# Substitutions in an antibody Fv against a DUF3240 domain-containing protein

The target is a DUF3240 domain-containing protein: MPEQVIFTLNVPTDLKDDVVDKLITFSSITGFNLKTISGYSKEHSQFDIAEQVEGYRAFYQIEVLIPLTDIKQLKASLNPICQPAKLKYWLTPVIESAHF

The starting Fv, numbered sequentially along each chain: VH: QVQLVQSGAEVKKPGASVKVSCKAFGYTFTDYPIHWVRQAPGQGLEWVGWIHINIPYQRYAQKFQGRVTMTRDTSISTAYMELSRLRSDDTAVYYCARQEGPLHYALASWGQGTMVTVSS VL: DIQMTQSPSSVSASVGDRVTIACQASQYIDGELNWYQQRPGKAPQLLIYKGSDLHSGVPSRFSGSGSGTDFTLTINSLQPEDFATYYCQQNAVLPLTFGGGTKLEIK

Every structure and ranking here comes from computational prediction, and none has been measured at the bench.

## Round 1

Heavy-chain Y105H ranks about level with the starting design, which remains the reference. The CDR-H3 tyrosine rests against target Lys22, whereas histidine finds no consistent partner, so that contact seems to be worth little in this setting.

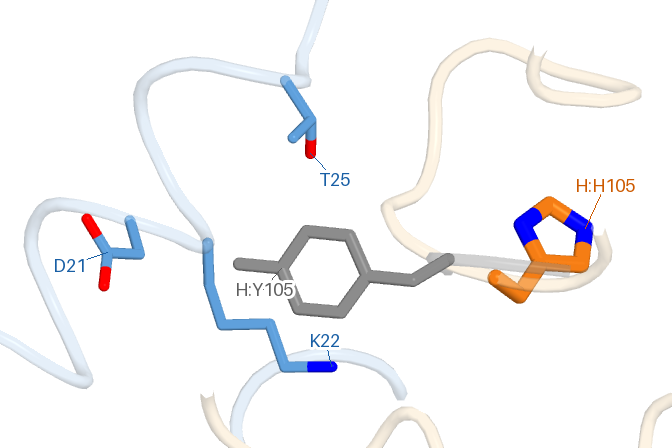
Heavy-chain Y105H near target Asp21, Lys22 and Thr25, with the old side chain gray, the new one orange and target residues blue. In every panel, a dashed line is a polar contact in that particular model; the description keeps to bonds found in a majority of the models.

## Round 2

Heavy-chain R59N ranks far worse and is dropped. The CDR-H2 arginine lies against target Asp21 and forms a salt bridge with it. With asparagine, the Fv cannot be placed reliably on the target, probably because a short, neutral amide supplies neither the reach nor the charge.

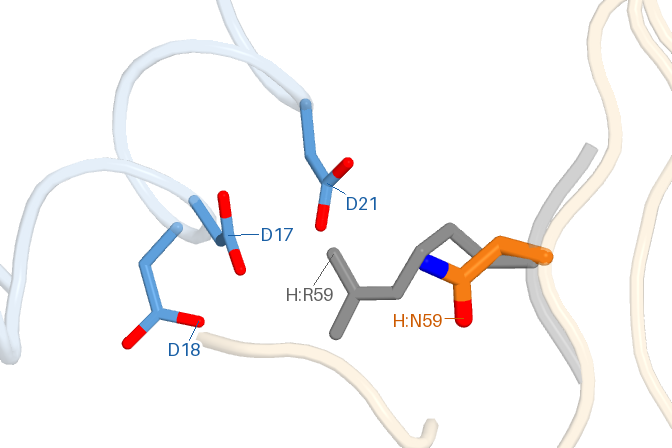
Heavy-chain R59N, laid onto the reference pose, with target Asp17, Asp18 and Asp21.

## Round 3

With heavy-chain P33F, the design ranks better and becomes the reference. Proline at this CDR-H1 position has no lasting contact with the target, while phenylalanine reaches target Thr25. Covering the nonpolar part of that threonine may account for the gain.

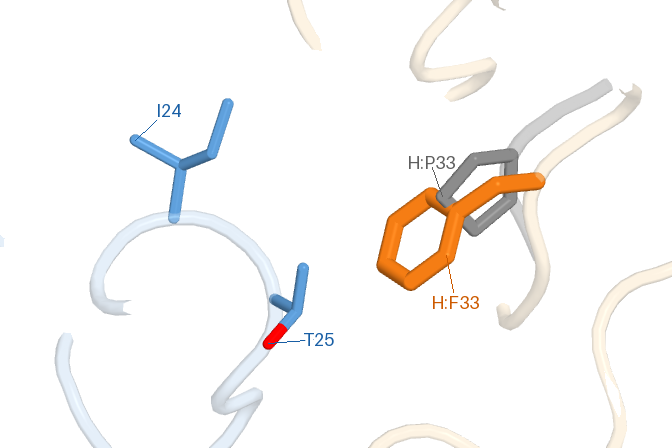
Heavy-chain P33F beside target Ile24 and Thr25.

## Round 4

Heavy-chain F33T and Y105W together rank better, and both are carried forward. Threonine gives up the phenylalanine's contact with target Thr25. Heavy-chain Tyr105 by now touches target Lys22 and Thr25 and hydrogen-bonds to the latter; tryptophan keeps all this and extends to target Asp21. Heavy-chain Tyr57 also picks up target Val20. The larger ring may make up for the lost phenylalanine, but the two substitutions cannot be judged separately.

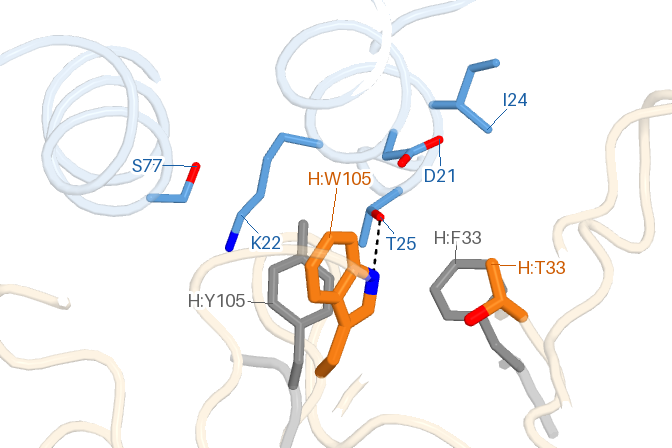
Heavy-chain F33T and Y105W with target Asp21, Lys22, Ile24, Thr25 and Ser77.

## Round 5

Light-chain P95R ranks better, giving a new reference. The CDR-L3 proline does not engage the target, but arginine forms a salt bridge with target Asp18. Heavy-chain contacts also rearrange: Trp50 gains target Thr25, for instance, while Leu103 leaves target Phe26 and Gln73. The likeliest benefit is a long, positive side chain facing an acidic stretch of helix.

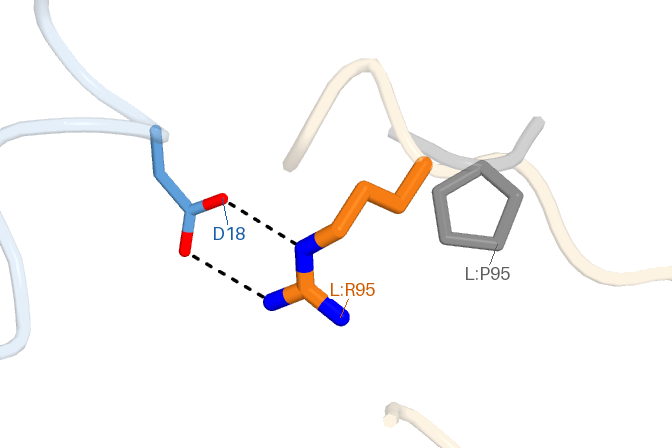
Light-chain P95R and target Asp18.

## Round 6

The heavy-chain pair Q99M and W105Y ranks better and takes over as the reference. In CDR-H3, Gln99 only grazes target Thr25, and methionine has no persistent target contact. The restored tyrosine keeps tryptophan's hydrogen bond to target Thr25 and its contact with Ser77, but leans on target Lys22 and Thr25 instead of Phe26. Heavy-chain Arg59 gains a hydrogen bond to the backbone of target Asp17. Methionine could act through the loop's shape, though neither substitution is tested alone.

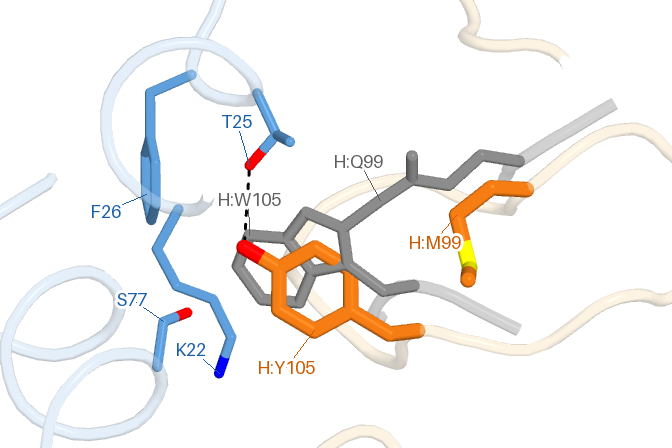
Heavy-chain Q99M and W105Y with target Lys22, Thr25, Phe26 and Ser77.

## Round 7

Combining light-chain A92V and L94T ranks far worse, so the reference stands. Valine retains alanine's contact with target Pro80, but the backbone hydrogen bond from this position to target Lys22 disappears. Threonine, like leucine, touches target Asp21 and Lys22. Heavy-chain His52 and Arg59 also lose their hydrogen bonds to the target backbone. Beta-branching in CDR-L3 may alter how the whole Fv sits, and either substitution could be responsible.

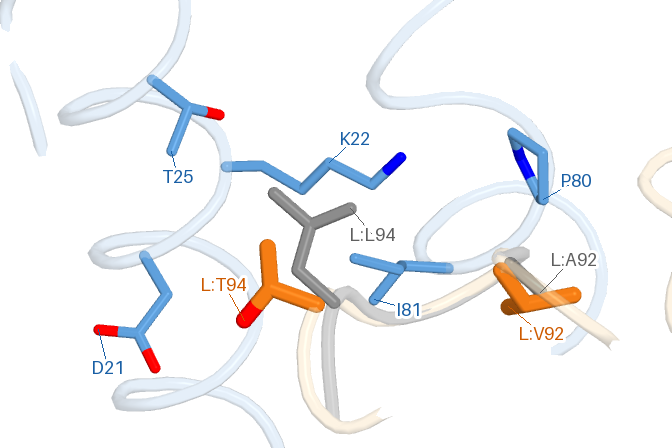
Light-chain A92V and L94T with target Asp21, Lys22, Thr25, Pro80 and Ile81.

## Round 8

Heavy-chain H52L with light-chain I29F ranks far worse, and neither is kept. The CDR-H2 histidine sits against target Ile24 and hydrogen-bonds to its backbone, while the CDR-L1 isoleucine just brushes target Pro80. The variant has no dependable docking geometry. Leucine's side chain cannot make that hydrogen bond, and phenylalanine might crowd CDR-L1, but the cause remains open.

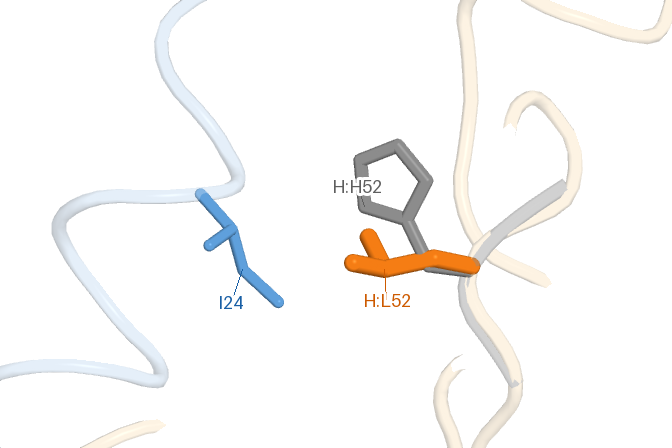
Heavy-chain H52L, laid onto the reference pose, beside target Ile24.

## Round 9

Light-chain L94N ranks worse and is set aside. Leucine lies across target Asp21 and Lys22; asparagine stays against Asp21 and hydrogen-bonds to its backbone and to Lys22. Meanwhile heavy-chain Arg59 trades its salt bridge with target Asp18 for one with Asp17, losing its backbone hydrogen bond there. The new polar contacts may not repay the cost of stripping water from an amide.

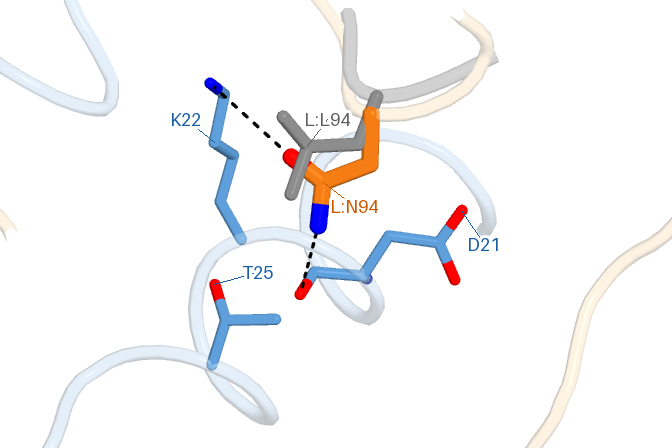
Light-chain L94N with target Asp21, Lys22 and Thr25.

## Round 10

The ranking hardly moves with heavy-chain I55L, and the reference keeps isoleucine. Both isomers meet target Ile24 from CDR-H2, so either shape seems adequate. Heavy-chain Arg59 again switches its salt bridge from target Asp18 to Asp17, suggesting that this switch alone does not explain round 9.

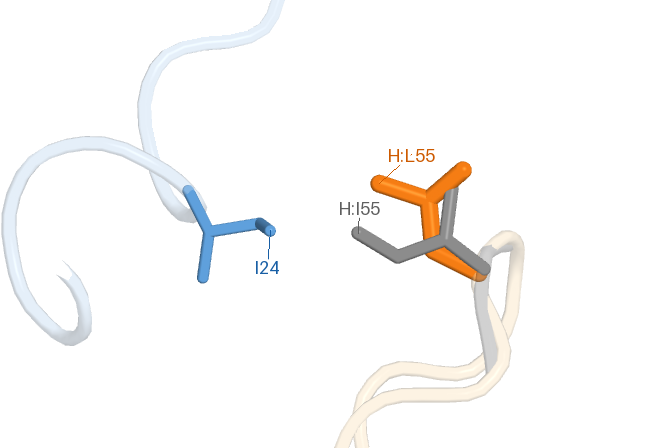
Heavy-chain I55L next to target Ile24.

## Round 11

Heavy-chain P102V plus light-chain A92Q ranks far worse and is not retained. Valine keeps the CDR-H3 proline's contacts with target Thr25 and Phe26, but merely touches target Gln73 where proline makes a backbone hydrogen bond. Glutamine preserves alanine's interactions and adds a hydrogen bond to the backbone of target Pro80, yet light-chain Tyr28 loses contact with that residue. A looser CDR-H3 or crowding around CDR-L3 could each be at fault.

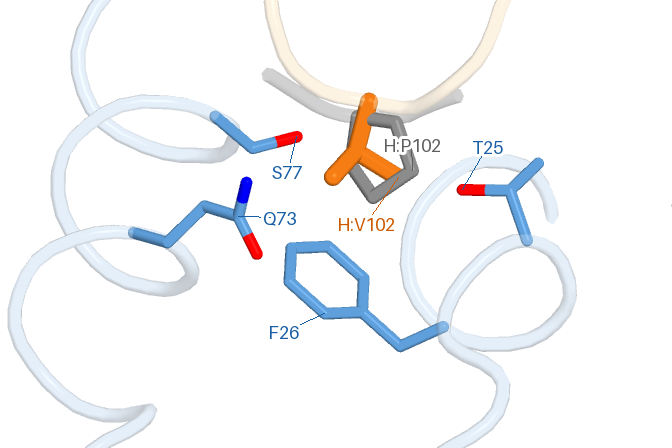
Heavy-chain P102V with target Thr25, Phe26, Gln73 and Ser77.

## Round 12

Light-chain A92Y and L94V rank far worse as a pair, leaving the reference unchanged. Alanine and leucine normally cover target Pro80, Asp21 and Lys22, but the variant's placement is too uncertain to assign contacts. Tyrosine may be too large for the space. Every enlargement of light-chain Ala92 so far fares badly, although always alongside another substitution.

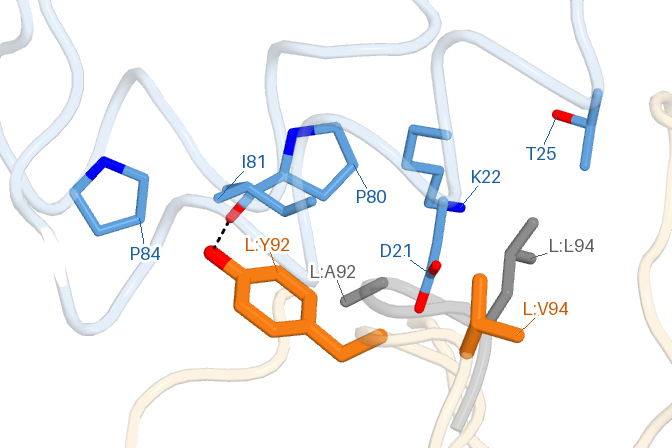
Light-chain A92Y and L94V with target Asp21, Lys22, Thr25, Pro80, Ile81 and Pro84.

## Round 13

Heavy-chain L103E makes no real difference to the ranking and is not adopted. The CDR-H3 leucine contacts target Gln73, which glutamate only skims. Tolerance of both a new charge and reduced contact suggests a position at the solvent-exposed rim.

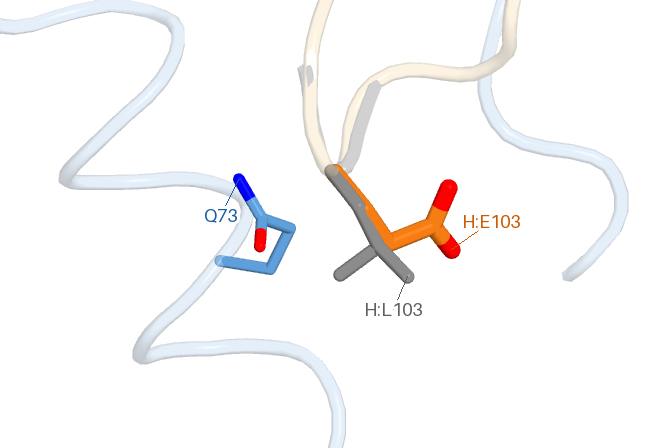
Heavy-chain L103E beside target Gln73.

## Round 14

The light-chain reversion R95P ranks far worse, so arginine stays. The salt bridge to target Asp18 vanishes and the Fv moves on the target. Heavy-chain Trp50 loses target Asp21, and the hydrogen bonds from heavy-chain Arg59 to target Asp17 and from light-chain Ala92 to target Lys22 break. Together with round 5, this suggests that the arginine helps set the orientation of both chains.

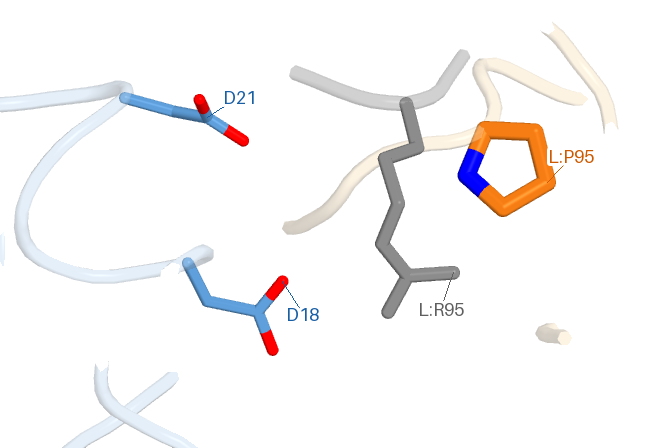
Light-chain R95P with target Asp18 and Asp21.

## Round 15

Heavy-chain L103Q ranks roughly even with the reference, which is retained. Glutamine touches target Gln73 as leucine does. Nonpolar, acidic and neutral polar side chains thus all perform similarly here.

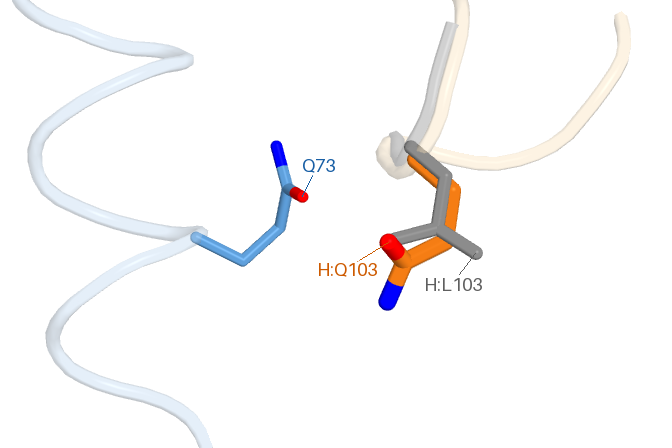
Heavy-chain L103Q and target Gln73.

## Round 16

With heavy-chain Y57I and Y105L, the design ranks worse, and both tyrosines stay. Tyr57 spans target Val20, Asp21 and Ile24 and hydrogen-bonds to Asp21, whereas isoleucine scarcely reaches Ile24. Leucine at heavy-chain 105 still meets target Lys22 and Thr25 but loses Ser77 and the hydrogen bond to Thr25. Each substitution removes a broad ring and a hydroxyl, which plausibly explains the decline without showing which matters more.

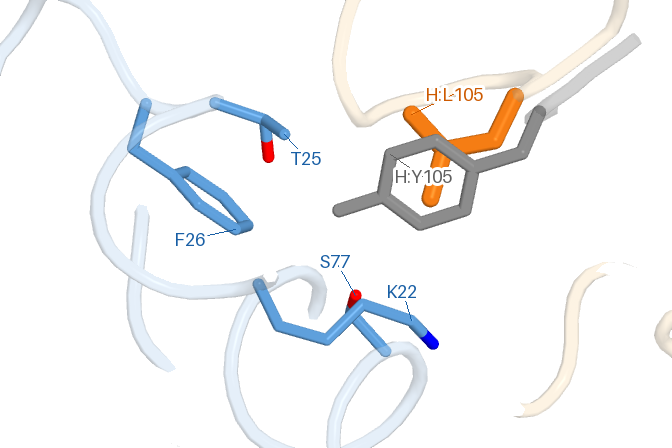
Heavy-chain Y105L with target Lys22, Thr25, Phe26 and Ser77.

## Round 17

Light-chain V93I leaves the ranking essentially unchanged, and valine is kept. Both side chains contact target Asp18 and Ile81 from CDR-L3, so the extra carbon appears to fit without adding anything useful.

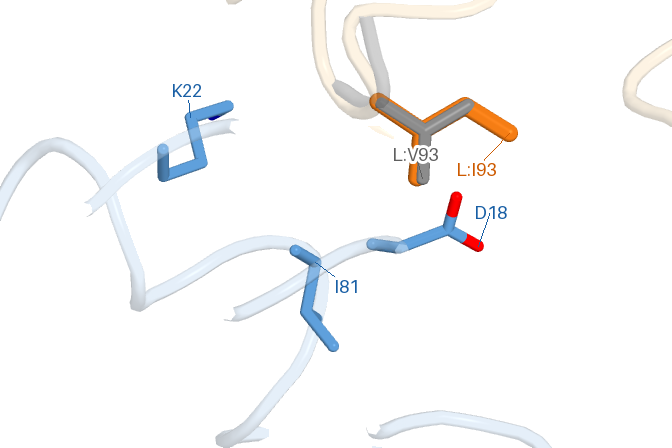
Light-chain V93I with target Asp18, Lys22 and Ile81.

## The final design and what the target wants

The best design is the reference from round 6, which ranks far better than the start and has a confidently predicted interface. It carries heavy-chain P33T and Q99M and light-chain P95R: VH: QVQLVQSGAEVKKPGASVKVSCKAFGYTFTDYTIHWVRQAPGQGLEWVGWIHINIPYQRYAQKFQGRVTMTRDTSISTAYMELSRLRSDDTAVYYCARMEGPLHYALASWGQGTMVTVSS VL: DIQMTQSPSSVSASVGDRVTIACQASQYIDGELNWYQQRPGKAPQLLIYKGSDLHSGVPSRFSGSGSGTDFTLTINSLQPEDFATYYCQQNAVLRLTFGGGTKLEIK

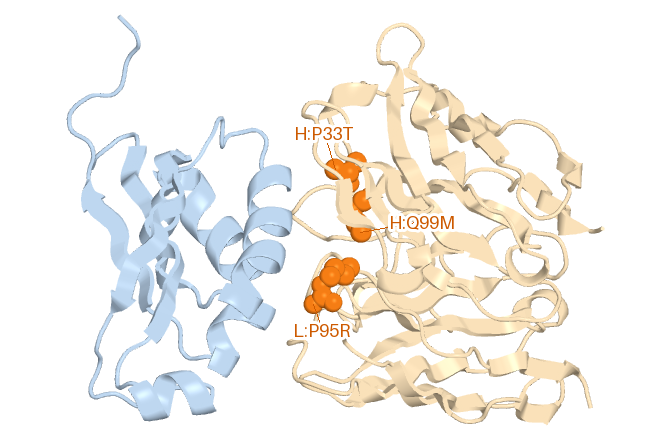
The whole final complex, with the target pale blue, the Fv pale orange and side chains that differ from the start as orange spheres.

The predictions most clearly favor long, positive side chains facing the target's acidic helix. Light-chain Arg95 pairs with target Asp18, and heavy-chain Arg59 with target Asp18 and Asp21. Single substitutions support the importance of both.

Around target Val20 through Thr25, they favor rings that can also hydrogen-bond: heavy-chain His52, Tyr57, and tyrosine or tryptophan at 105. That evidence comes from paired substitutions, and histidine at 105 is tolerated in the starting design. Light-chain 94, over target Asp21 and Lys22, does better with nonpolar leucine than with asparagine. Paired substitutions also tentatively favor a small light-chain Ala92 against target Pro80 and a rigid heavy-chain Pro102 beside target Thr25 and Phe26.

Heavy-chain 103 accepts varied chemistry, while heavy-chain 55 and light-chain 93 accept conservative aliphatic swaps. Heavy-chain Thr33 and Met99 make no consistent target contact, so their individual value is unresolved.

The predictions argue against removing either arginine, replacing the interface rings with aliphatic side chains, or adding bulk at light-chain 92. Nor do they reward an extra hydrogen bond for its own sake where a nonpolar side chain already fits.